Antibody Fv design against a Cellulomonas nucleotidyltransferase

The surface this Fv covers on a Cellulomonas nucleotidyltransferase includes a helix that mixes acidic and hydrophobic side chains, along with a neighboring patch of strands and loops. VH lies mainly over the helix and the loop leading into it, while VL reaches from the helix across the patch. All structures described here, and all gains, losses and ties in binding, are computed rather than measured.

Target sequence: MQADDPRARPEHASRLRPSEALRLHRPEIADAIARHHGSDAHVVGSVARGDDDLDSDLDLMVTFAPGTDLFDLMDLIDELERITGVRVDILSSRGRGAVLEAARRDAVPL

Starting design: VH: QVQLVESGGGVVQPGRSLRLSCAASGFTFSSYAMHWVRQAPGKGLEWVAVIRYNEDRKYYTDSVKGRFTISRDNSKNTLYLQMNTLRAEDTAVYYCARLNRYLPDDGYDSTDVWGKGTTVTVSS VL: DIQMTQSPSSLSASVGDRVTITCRASQSGYAILNWYQQKPGKAPKLLIYAEDNRESGVPSRFSGSGSGTDFTLTISSLQPEDFATYYCQQDGTPSVTFGGGTKVEIK

The predicted pose of the binder on its target:
């Protein structure tokens, strides 16, 4: 693992499914989202469907405050991956397209 | 007209340094994130580094971290890449590129403006 | 941390053919992609952003679509000027990673 990739997972110690990591760290996840000016967070994807495995990501859909940019998103993802020990992807609730519409169908409040 | 012009490429020996510059014109440079993308001969595109409009955040691909520094001077409409400890695998065309947010406040970007590139060759 | 697998790596087609290029995201299922065209000796050019939005000045024969982890760029009737390499790029995550490229050769 290349140590300086901002998308790199924390050092491997114990493997958790994203659903398990979410259960253990929900308050910390919610707090991090709020500190990065996100609101109305939902779980989407395999965790929301109940079919995640050890190779799955924790997929979140978040509404961000005006002025949010790529770097705010990168910072939040880095922090959430540090908190959870799993890969995290974030979709903006304001996006459009087939991917976001599919995510909305699965969405479950954080 | 929106334009990005890179300069500073050349042929250098391994271990040496180069500084690339990218002059921007035709848009409000200080409003945009910028990045460098490189392409080794016969290979695909590789993201190198990205910098926020106000310089308070920078990210690098792993292979250049600790060796390359992205920076900008908004008063001169110029983006820079300082490349230290150059290696043969850094040989590439380096493109200056603008990130454009295609939806406001959602964190999604596309690379809508590219320079013509400047060539860096690292060889003995 | 999304890995982009692009296929095919190259293809040959005749003028007028329908060409489809695929980019597959990792297991997340919620990647959003941009598509770029690069002609030999030239800088890349944005074609499609956010899966299916055509950039200004891009001919209507180019279209993008996505479903799950699979994303496609379609050229509905290949023209001689479409000889190029096409790249997808992950968007909406800390990754700005490009796919490996698909070289389109005109017979």
């Amino acid at each position: 693992m290349q140590a300086d990739d901002p998308r790199a997972r924390p050092e491997h110690a114990s493997r958790l499914r994203p659903s398990e990591a979410l259960r253990l760290h929900r308050p910390e996840i919610a707090d991090a989202i709020a500190r990065h000016h996100g609101s109305d967070a939902h779980v989407v994807g395999s965790v929301a469907r109940g079919d995640d495995d050890l190779d799955s990501d924790l997929d979140l859909m978040v509404t961000f405050a005006p002025g949010t940019d790529l770097f705010d998103l990168m910072d939040l993802i880095d922090e959430l991956e540090r908190i959870t020990g799993v890969r995290v992807d974030i979709l903006s609730s304001r996006g459009r397209g087939a991917v976001l519409e599919a995510a909305r169908r699965d969405a479950v409040p954080l | 007209q929106v334009q990005l012009v890179e300069s500073g490429g050349g042929v250098v020996q391994p271990g040496r340094s180069l500084r690339l510059s990218c002059a921007a014109s035709g848009f409000t440079f200080s409003s945009y994130a910028m990045h460098w993308v490189r392409q080794a001969p016969g290979k695909g595109l590789e993201w190198v580094a990205v910098i926020r409009y106000n310089e308070d955040r920078k990210y690098y691909t792993d292979s250049v971290k600790g060796r390359f520094t992205i920076s900008r001077d908004n008063s001169k409409n110029t983006l820079y890449l300082q490349m230290n400890t150059l290696r043969a695998e850094d040989t590439a065309v380096y493109y200056c590129a603008r990130l454009n947010r295609y939806l406001p406040d959602d964190g999604y970007d596309s690379t809508d403006v590219w320079g013509k590139g400047t060539t860096v060759t690292v060889s003995s | 941390d999304i890995q982009m697998t692009q296929s095919p790596s190259s293809l040959s087609a005749s003028v007028g053919d329908r060409v489809t290029i695929t980019c597959r995201a990792s297991q997340s299922g919620y990647a959003i992609l941009n598509w770029y065209q690069q002609k030999p000796g030239k800088a890349p050019k944005l074609l499609i952003y956010a899966e299916d939005n055509r950039e200004s000045g891009v001919p209507s024969r180019f279209s993008g679509s996505g479903s799950g982890t699979d994303f496609t760029l379609t050229i509905s009737s290949l023209q001689p000027e479409d000889f190029a390499t096409y790249y997808c790029q992950q968007d909406g995550t800390p990754s700005v990673t490009f796919g490996g490229g698909t070289k389109v050769e005109i017979k």

Binder residues carry the prefix VH or VL, and residues without a prefix belong to the target. Numbering is sequential along each chain and follows no antibody scheme. Each candidate is made from the current lead, initially the starting design, and compared with it.

1. As a result of VH R52N, predicted affinity decreases. In the current lead, this CDR-H2 arginine forms salt bridges with target D69 and D72 and rests against F71. Asparagine is shorter and uncharged, so it probably cannot replace those interactions, though the variant has no reliable pose to confirm this. The mutation is dropped.

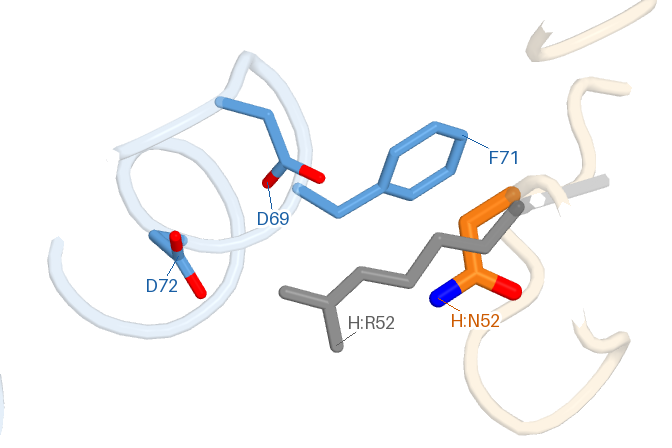
VH R52N near D69, F71 and D72, with the old side chain in gray, the new one in orange and target residues in blue. Only one of the repeated predictions is pictured each time, with dashes for its possible hydrogen bonds; only those that persist from model to model count as bonds in the text.

2. Our model suggests that VL Y30I hinders recognition of the target. The CDR-L1 tyrosine spreads over V44, G45, D59, L91, V99 and A103, a largely nonpolar patch. The variant cannot be placed with confidence, but a compact, branched isoleucine plausibly covers less of this surface than a flat ring. Tyrosine stays.

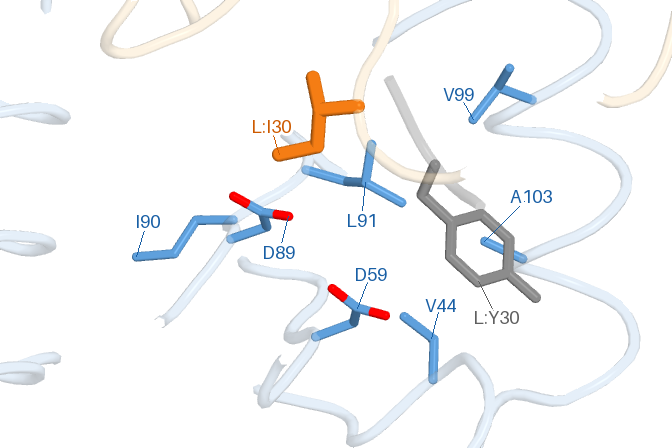
VL Y30I among target residues including V44, D59, L91, V99 and A103.

3. Predicted affinity for the VL N53Y variant stays about the same. The CDR-L2 asparagine hydrogen bonds to R96, and tyrosine keeps that bond while also lying against the arginine. Elsewhere, VL E51 gains contact with G97 and VL Y30 loses V44. These changes may offset one another, and the mutation is not kept.

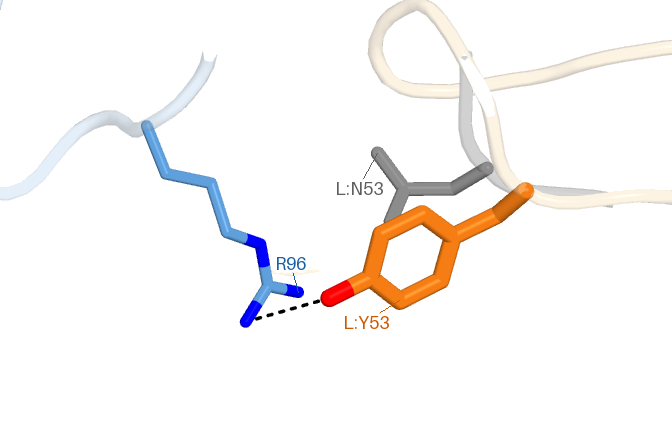
VL N53Y beside target R96.

4. If VH R57T + VH R101Y goes ahead, the current lead is expected to remain the better binder. VH R57 in CDR-H2 touches F71 and forms a salt bridge with D75, while VH R101 in CDR-H3 meets D69 and hydrogen bonds to the T68 backbone. Removing positive charge beside these acids is a plausible cost, but the variant's pose is uncertain and neither mutation can be singled out. Both are discarded.

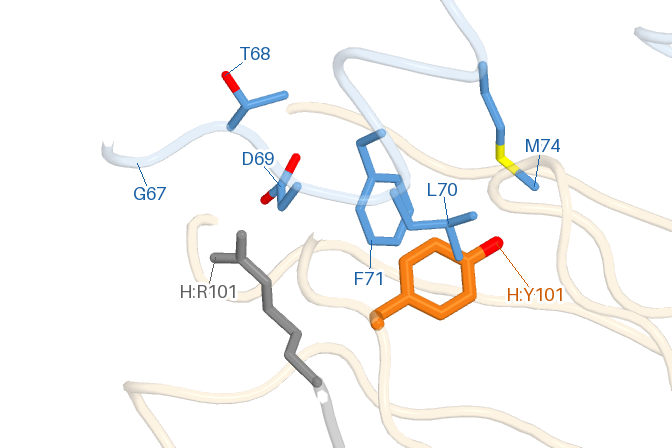
VH R101Y, with the variant laid onto the earlier design's pose, near target T68, D69, L70 and F71.

5. VL Y30F leaves the modelled hold on the target about as it was. Phenylalanine covers the same residues as tyrosine, including V44, L91 and V99, although VL P94 loses contact with M74. Taken with the isoleucine result, this suggests that the ring matters more here than the hydroxyl. The current lead is unchanged.

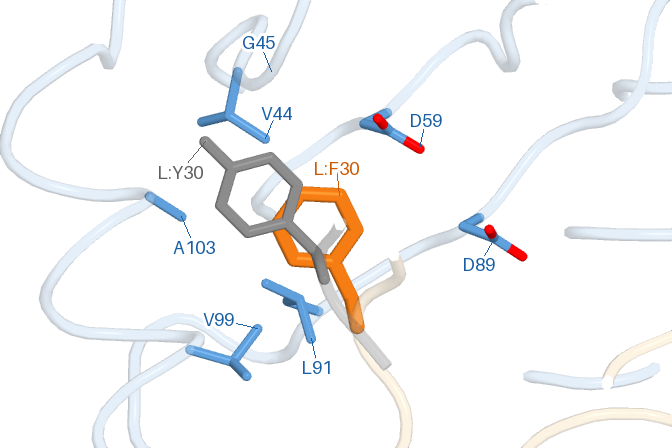
VL Y30F against target V44, G45, D59, L91, V99 and A103.

6. The VH R52K + VH Y53I variant is predicted to bind far less strongly. VH R52 pairs with D69 and D72, whereas its neighbor VH Y53 only grazes D69. Lysine keeps the charge but lacks the broad guanidinium group that may let arginine span these acids. No dependable pose emerges, and the isoleucine could also contribute. Neither mutation is kept.

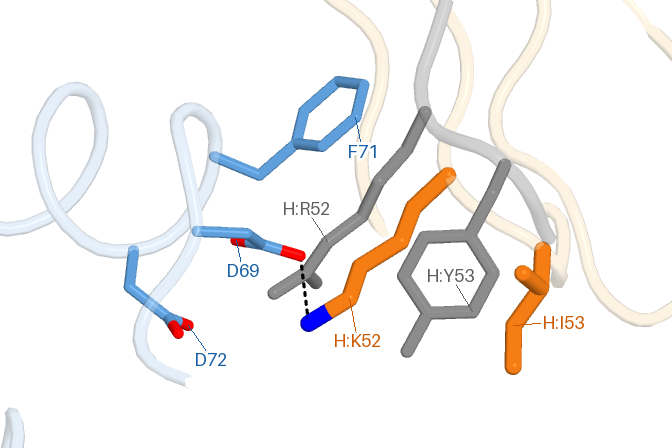
VH R52K + VH Y53I beside target D69, F71 and D72.

7. As a result of VH R52Y + VL T93Q, computed affinity falls sharply. Tyrosine cannot make the arginine's salt bridges to D69 and D72. In CDR-L3, glutamine puts a longer polar group where threonine lightly brushes L70, M74, I77 and D89. Either change could hurt, and the variant's contacts cannot be established. The pair is dropped.

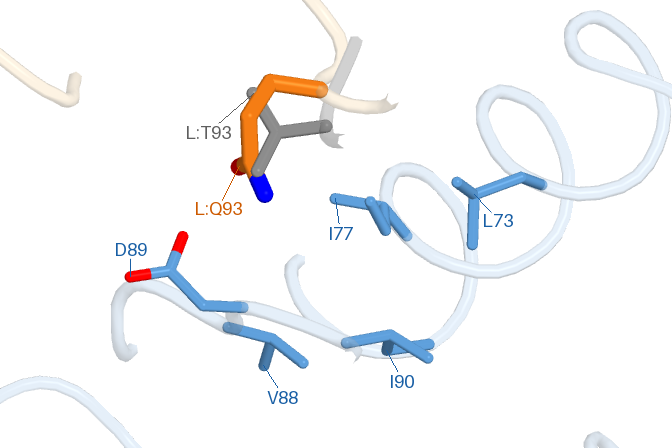
VL T93Q near target L73, I77, V88, D89 and I90.

8. Our model suggests that VH R52W greatly hinders recognition of the target. Tryptophan could in principle lie against F71 as arginine does, but it is bulky and offers no charge to D69 or D72. That explanation is an inference, since the pose is unreliable, but the loss here belongs to this position alone. Arginine stays.

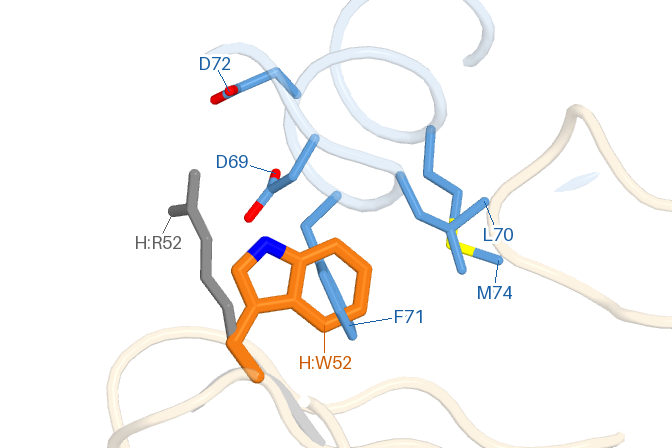
VH R52W, with the variant superimposed on the earlier design's pose, near target D69, F71 and D72.

9. Predicted affinity for the VH I51F + VH D105Y variant goes down steeply. VH I51 hardly reaches F71, while VH D105 in CDR-H3 sits against P66 and hydrogen bonds to the G67 backbone. The larger rings might disturb CDR-H2 or the fit against this target loop, but there is no trustworthy pose and the effects cannot be separated. Both are discarded.

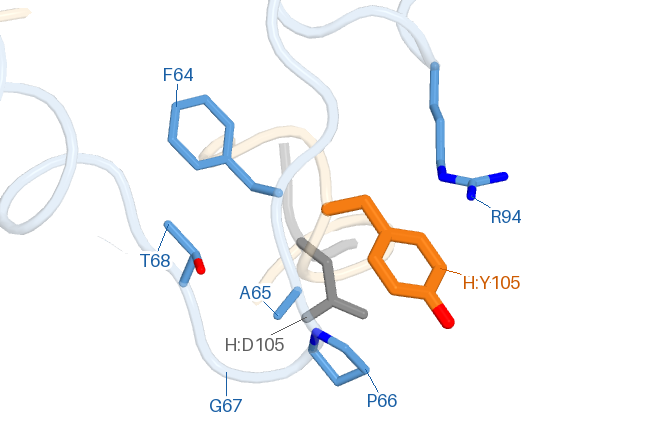
VH D105Y beside target F64, P66, G67, T68 and R94.

10. If VH L103Y + VL Y30F goes ahead, the current lead is expected to be roughly matched as a binder. The CDR-H3 leucine only skims R94, G95 and R96, whereas tyrosine settles against R96, and VH Y108 gains a hydrogen bond to the I90 backbone. VL F30 retains D59, L91 and V99 but gives up V44, G45 and A103. The trade appears even, and the pair is not kept.

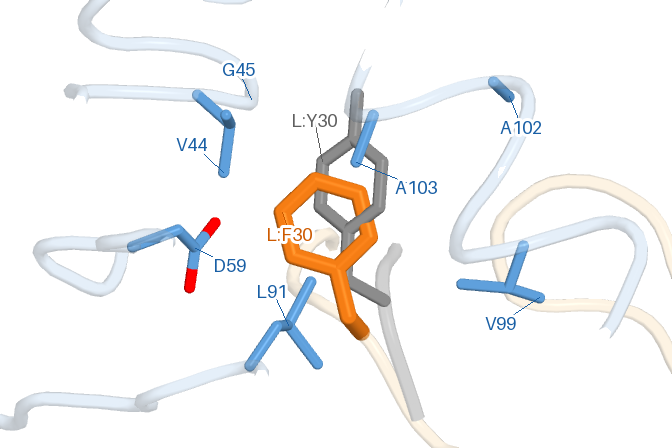
VL Y30F among target residues including V44, D59, L91, V99 and A102.

11. VH Y59F + VL P94R leaves the predicted grip on the target much as it was. VH F59 in CDR-H2 stays on F71 and M74 but loses the tyrosine's contact with P6 and hydrogen bond to D75. In CDR-L3, arginine keeps the proline's contact with I77, loses M74 and forms a salt bridge with E81. It also lies against R87, where repulsion may cancel that benefit. The current lead stands.

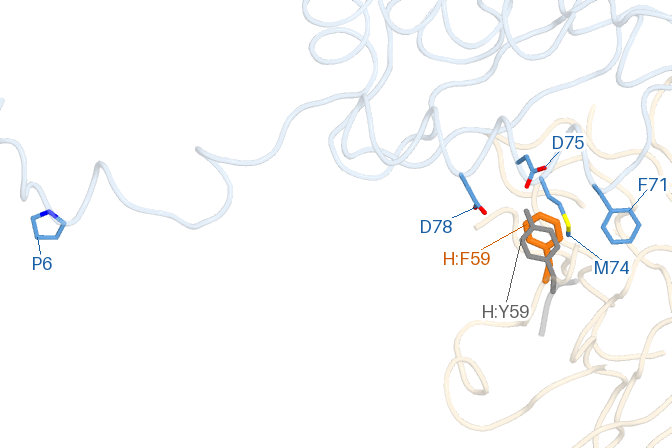
VH Y59F near target P6, F71, M74, D75 and D78.

12. The VH R57K + VL T93V variant is predicted to bind more strongly. Lysine preserves the arginine's salt bridge to D75 and its contact with F71. Valine replaces the threonine hydroxyl with a methyl group, turning a glancing approach to the helix into packing against L73 and I77. That nonpolar match is a plausible source of the gain, though neither mutation is isolated. This candidate becomes the current lead.

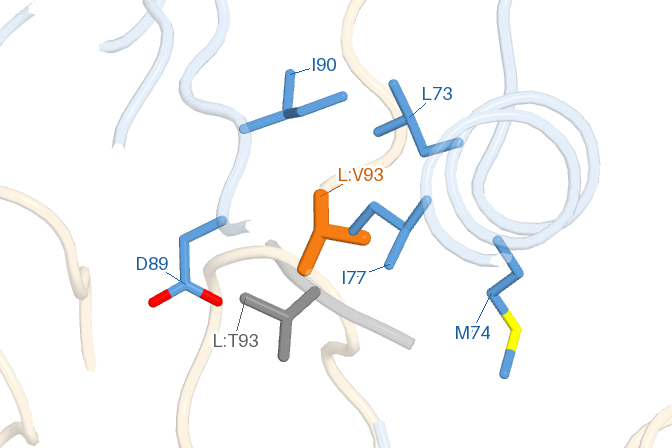
VL T93V beside target L73, M74, I77, D89 and I90.

13. As a result of VH R101G, modelled affinity decreases. Arginine contacts D69 and hydrogen bonds to the T68 backbone, while glycine scarcely reaches D69 or L70. The binder shifts, so that VH Y102 meets D69 and VH L103 bonds backbone to backbone with T68, but VH Y59 loses its hydrogen bonds to D75 and VL Y30 leaves G45. The missing side chain and a floppier CDR-H3 may both contribute. Arginine is retained.

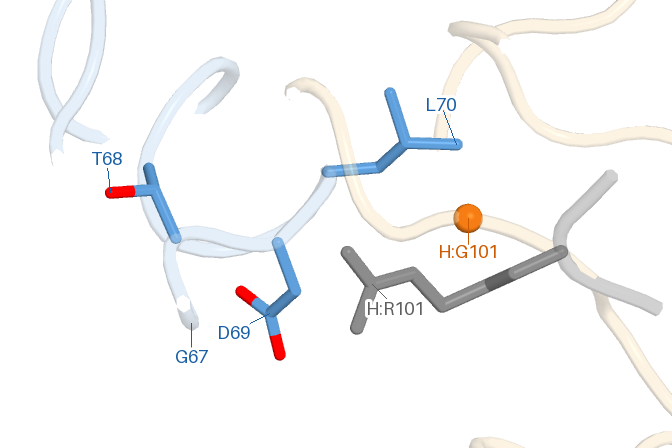
VH R101G next to target G67, T68, D69 and L70.

14. Our model suggests that VH Y59I + VH P104V greatly enhances recognition of the target. Isoleucine gives up the tyrosine's hydrogen bonds to D75 and D78 and only brushes F71 and M74, where the ring sat closely. In CDR-H3, proline just reaches T68, while valine also edges toward D69, L70, L73 and S92. The pose moves, bringing VH Y102 onto R96 and VL I32 onto V99, and taking VH A33 off F71 and VH R101 off D69. These contacts do not readily explain so large a gain, which may reflect better overall seating. Both mutations are carried forward.

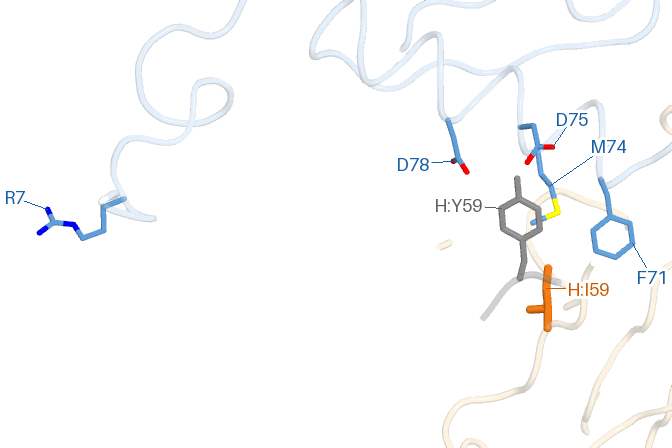
VH Y59I near target R7, F71, M74, D75 and D78.

15. Predicted affinity for the VH Y53F variant goes up. With or without its hydroxyl, this CDR-H2 ring makes only marginal contact with D69. Elsewhere, VH V104 gains packing against F64 and VH Y102 leaves R96. The local contacts do not account for the improvement, so the effect may be indirect. The mutation joins the current lead.

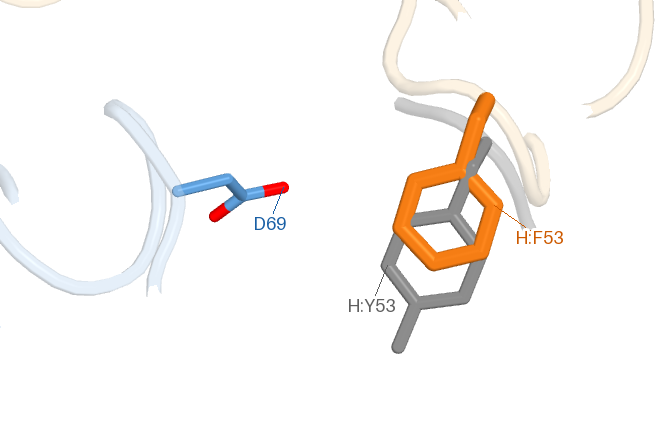
VH Y53F beside target D69.

16. If VH I59F goes ahead, the current lead is expected to stay the stronger binder. Isoleucine now rests on M74. Phenylalanine reaches F71 as well, and the VL Y30 backbone gains a hydrogen bond to D89. The added contacts do not explain the decline, but a rigid ring may suit this seating on the helix less well. Isoleucine stays.

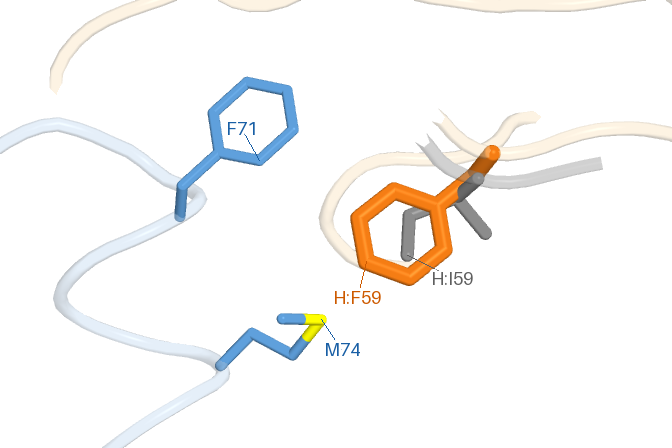
VH I59F against target F71 and M74.

17. VH I59Y leaves the computed hold on the target far looser. Tyrosine keeps M74 and regains F71 and the hydrogen bond to D75. Contacts also form between VH A33 and F71, VH K57 and D75, and VH Y102 and D69. However, VH R101 and VH V104 both lose L70, and VL Q27 loses its hydrogen bond to R87. The ring and its hydroxyl may secure a local fit at the expense of the wider interface. This reversal supports a role for isoleucine in the gain of candidate 14, and it is not kept.

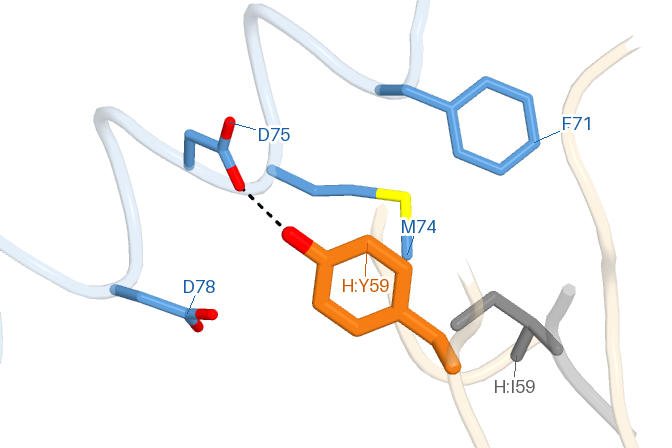
VH I59Y near target F71, M74, D75 and D78.

The best design overall is candidate 15, which carries VH Y53F + VH R57K + VH Y59I + VH P104V + VL T93V. It is predicted to bind far better than the starting design, and its interface is modelled with confidence.

Final design: VH: QVQLVESGGGVVQPGRSLRLSCAASGFTFSSYAMHWVRQAPGKGLEWVAVIRFNEDKKIYTDSVKGRFTISRDNSKNTLYLQMNTLRAEDTAVYYCARLNRYLVDDGYDSTDVWGKGTTVTVSS VL: DIQMTQSPSSLSASVGDRVTITCRASQSGYAILNWYQQKPGKAPKLLIYAEDNRESGVPSRFSGSGSGTDFTLTISSLQPEDFATYYCQQDGVPSVTFGGGTKVEIK

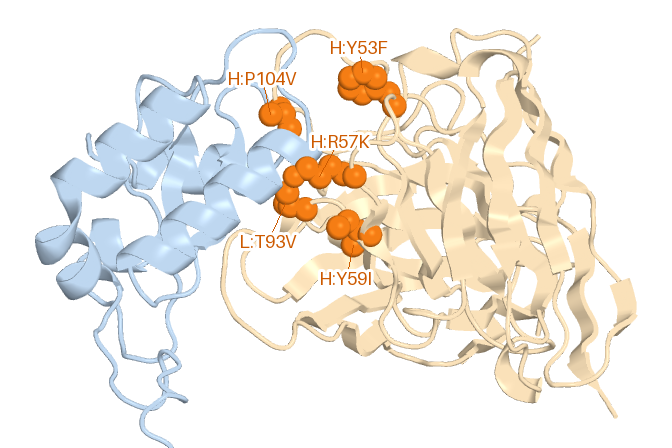
The whole final complex, with the target in pale blue, the binder in pale orange and side chains that differ from the start as orange spheres.

Against this target, the predictions favor positive charge facing the acids in and just before the helix. Arginine is preferred at VH 52, where it pairs with D69 and D72 and lies against F71. Lysine or arginine at VH 57 can supply the salt bridge to D75. Arginine also does better than glycine at VH 101, which sits against L70 in the final complex.

On the hydrophobic part of the helix, the favored designs use compact aliphatic side chains. VH I59 meets M74, VL V93 covers L73, M74 and I77, and VH V104 reaches F64, L70 and L73, although neither valine is tested alone. The neighboring patch around V44, L91 and V99 favors an aromatic ring at VL 30, either tyrosine or phenylalanine. At the edge of the interface, phenylalanine is preferred to tyrosine at VH 53.

The predictions argue against neutral replacements for VH R52, isoleucine at VL 30, glycine at VH 101 and aromatic rings at VH 59 in the final design. Extra contacts alone are a poor guide: candidates that add packing against R96 through a new tyrosine only tie, and rings at VH 59 touch more of the helix while lowering predicted affinity.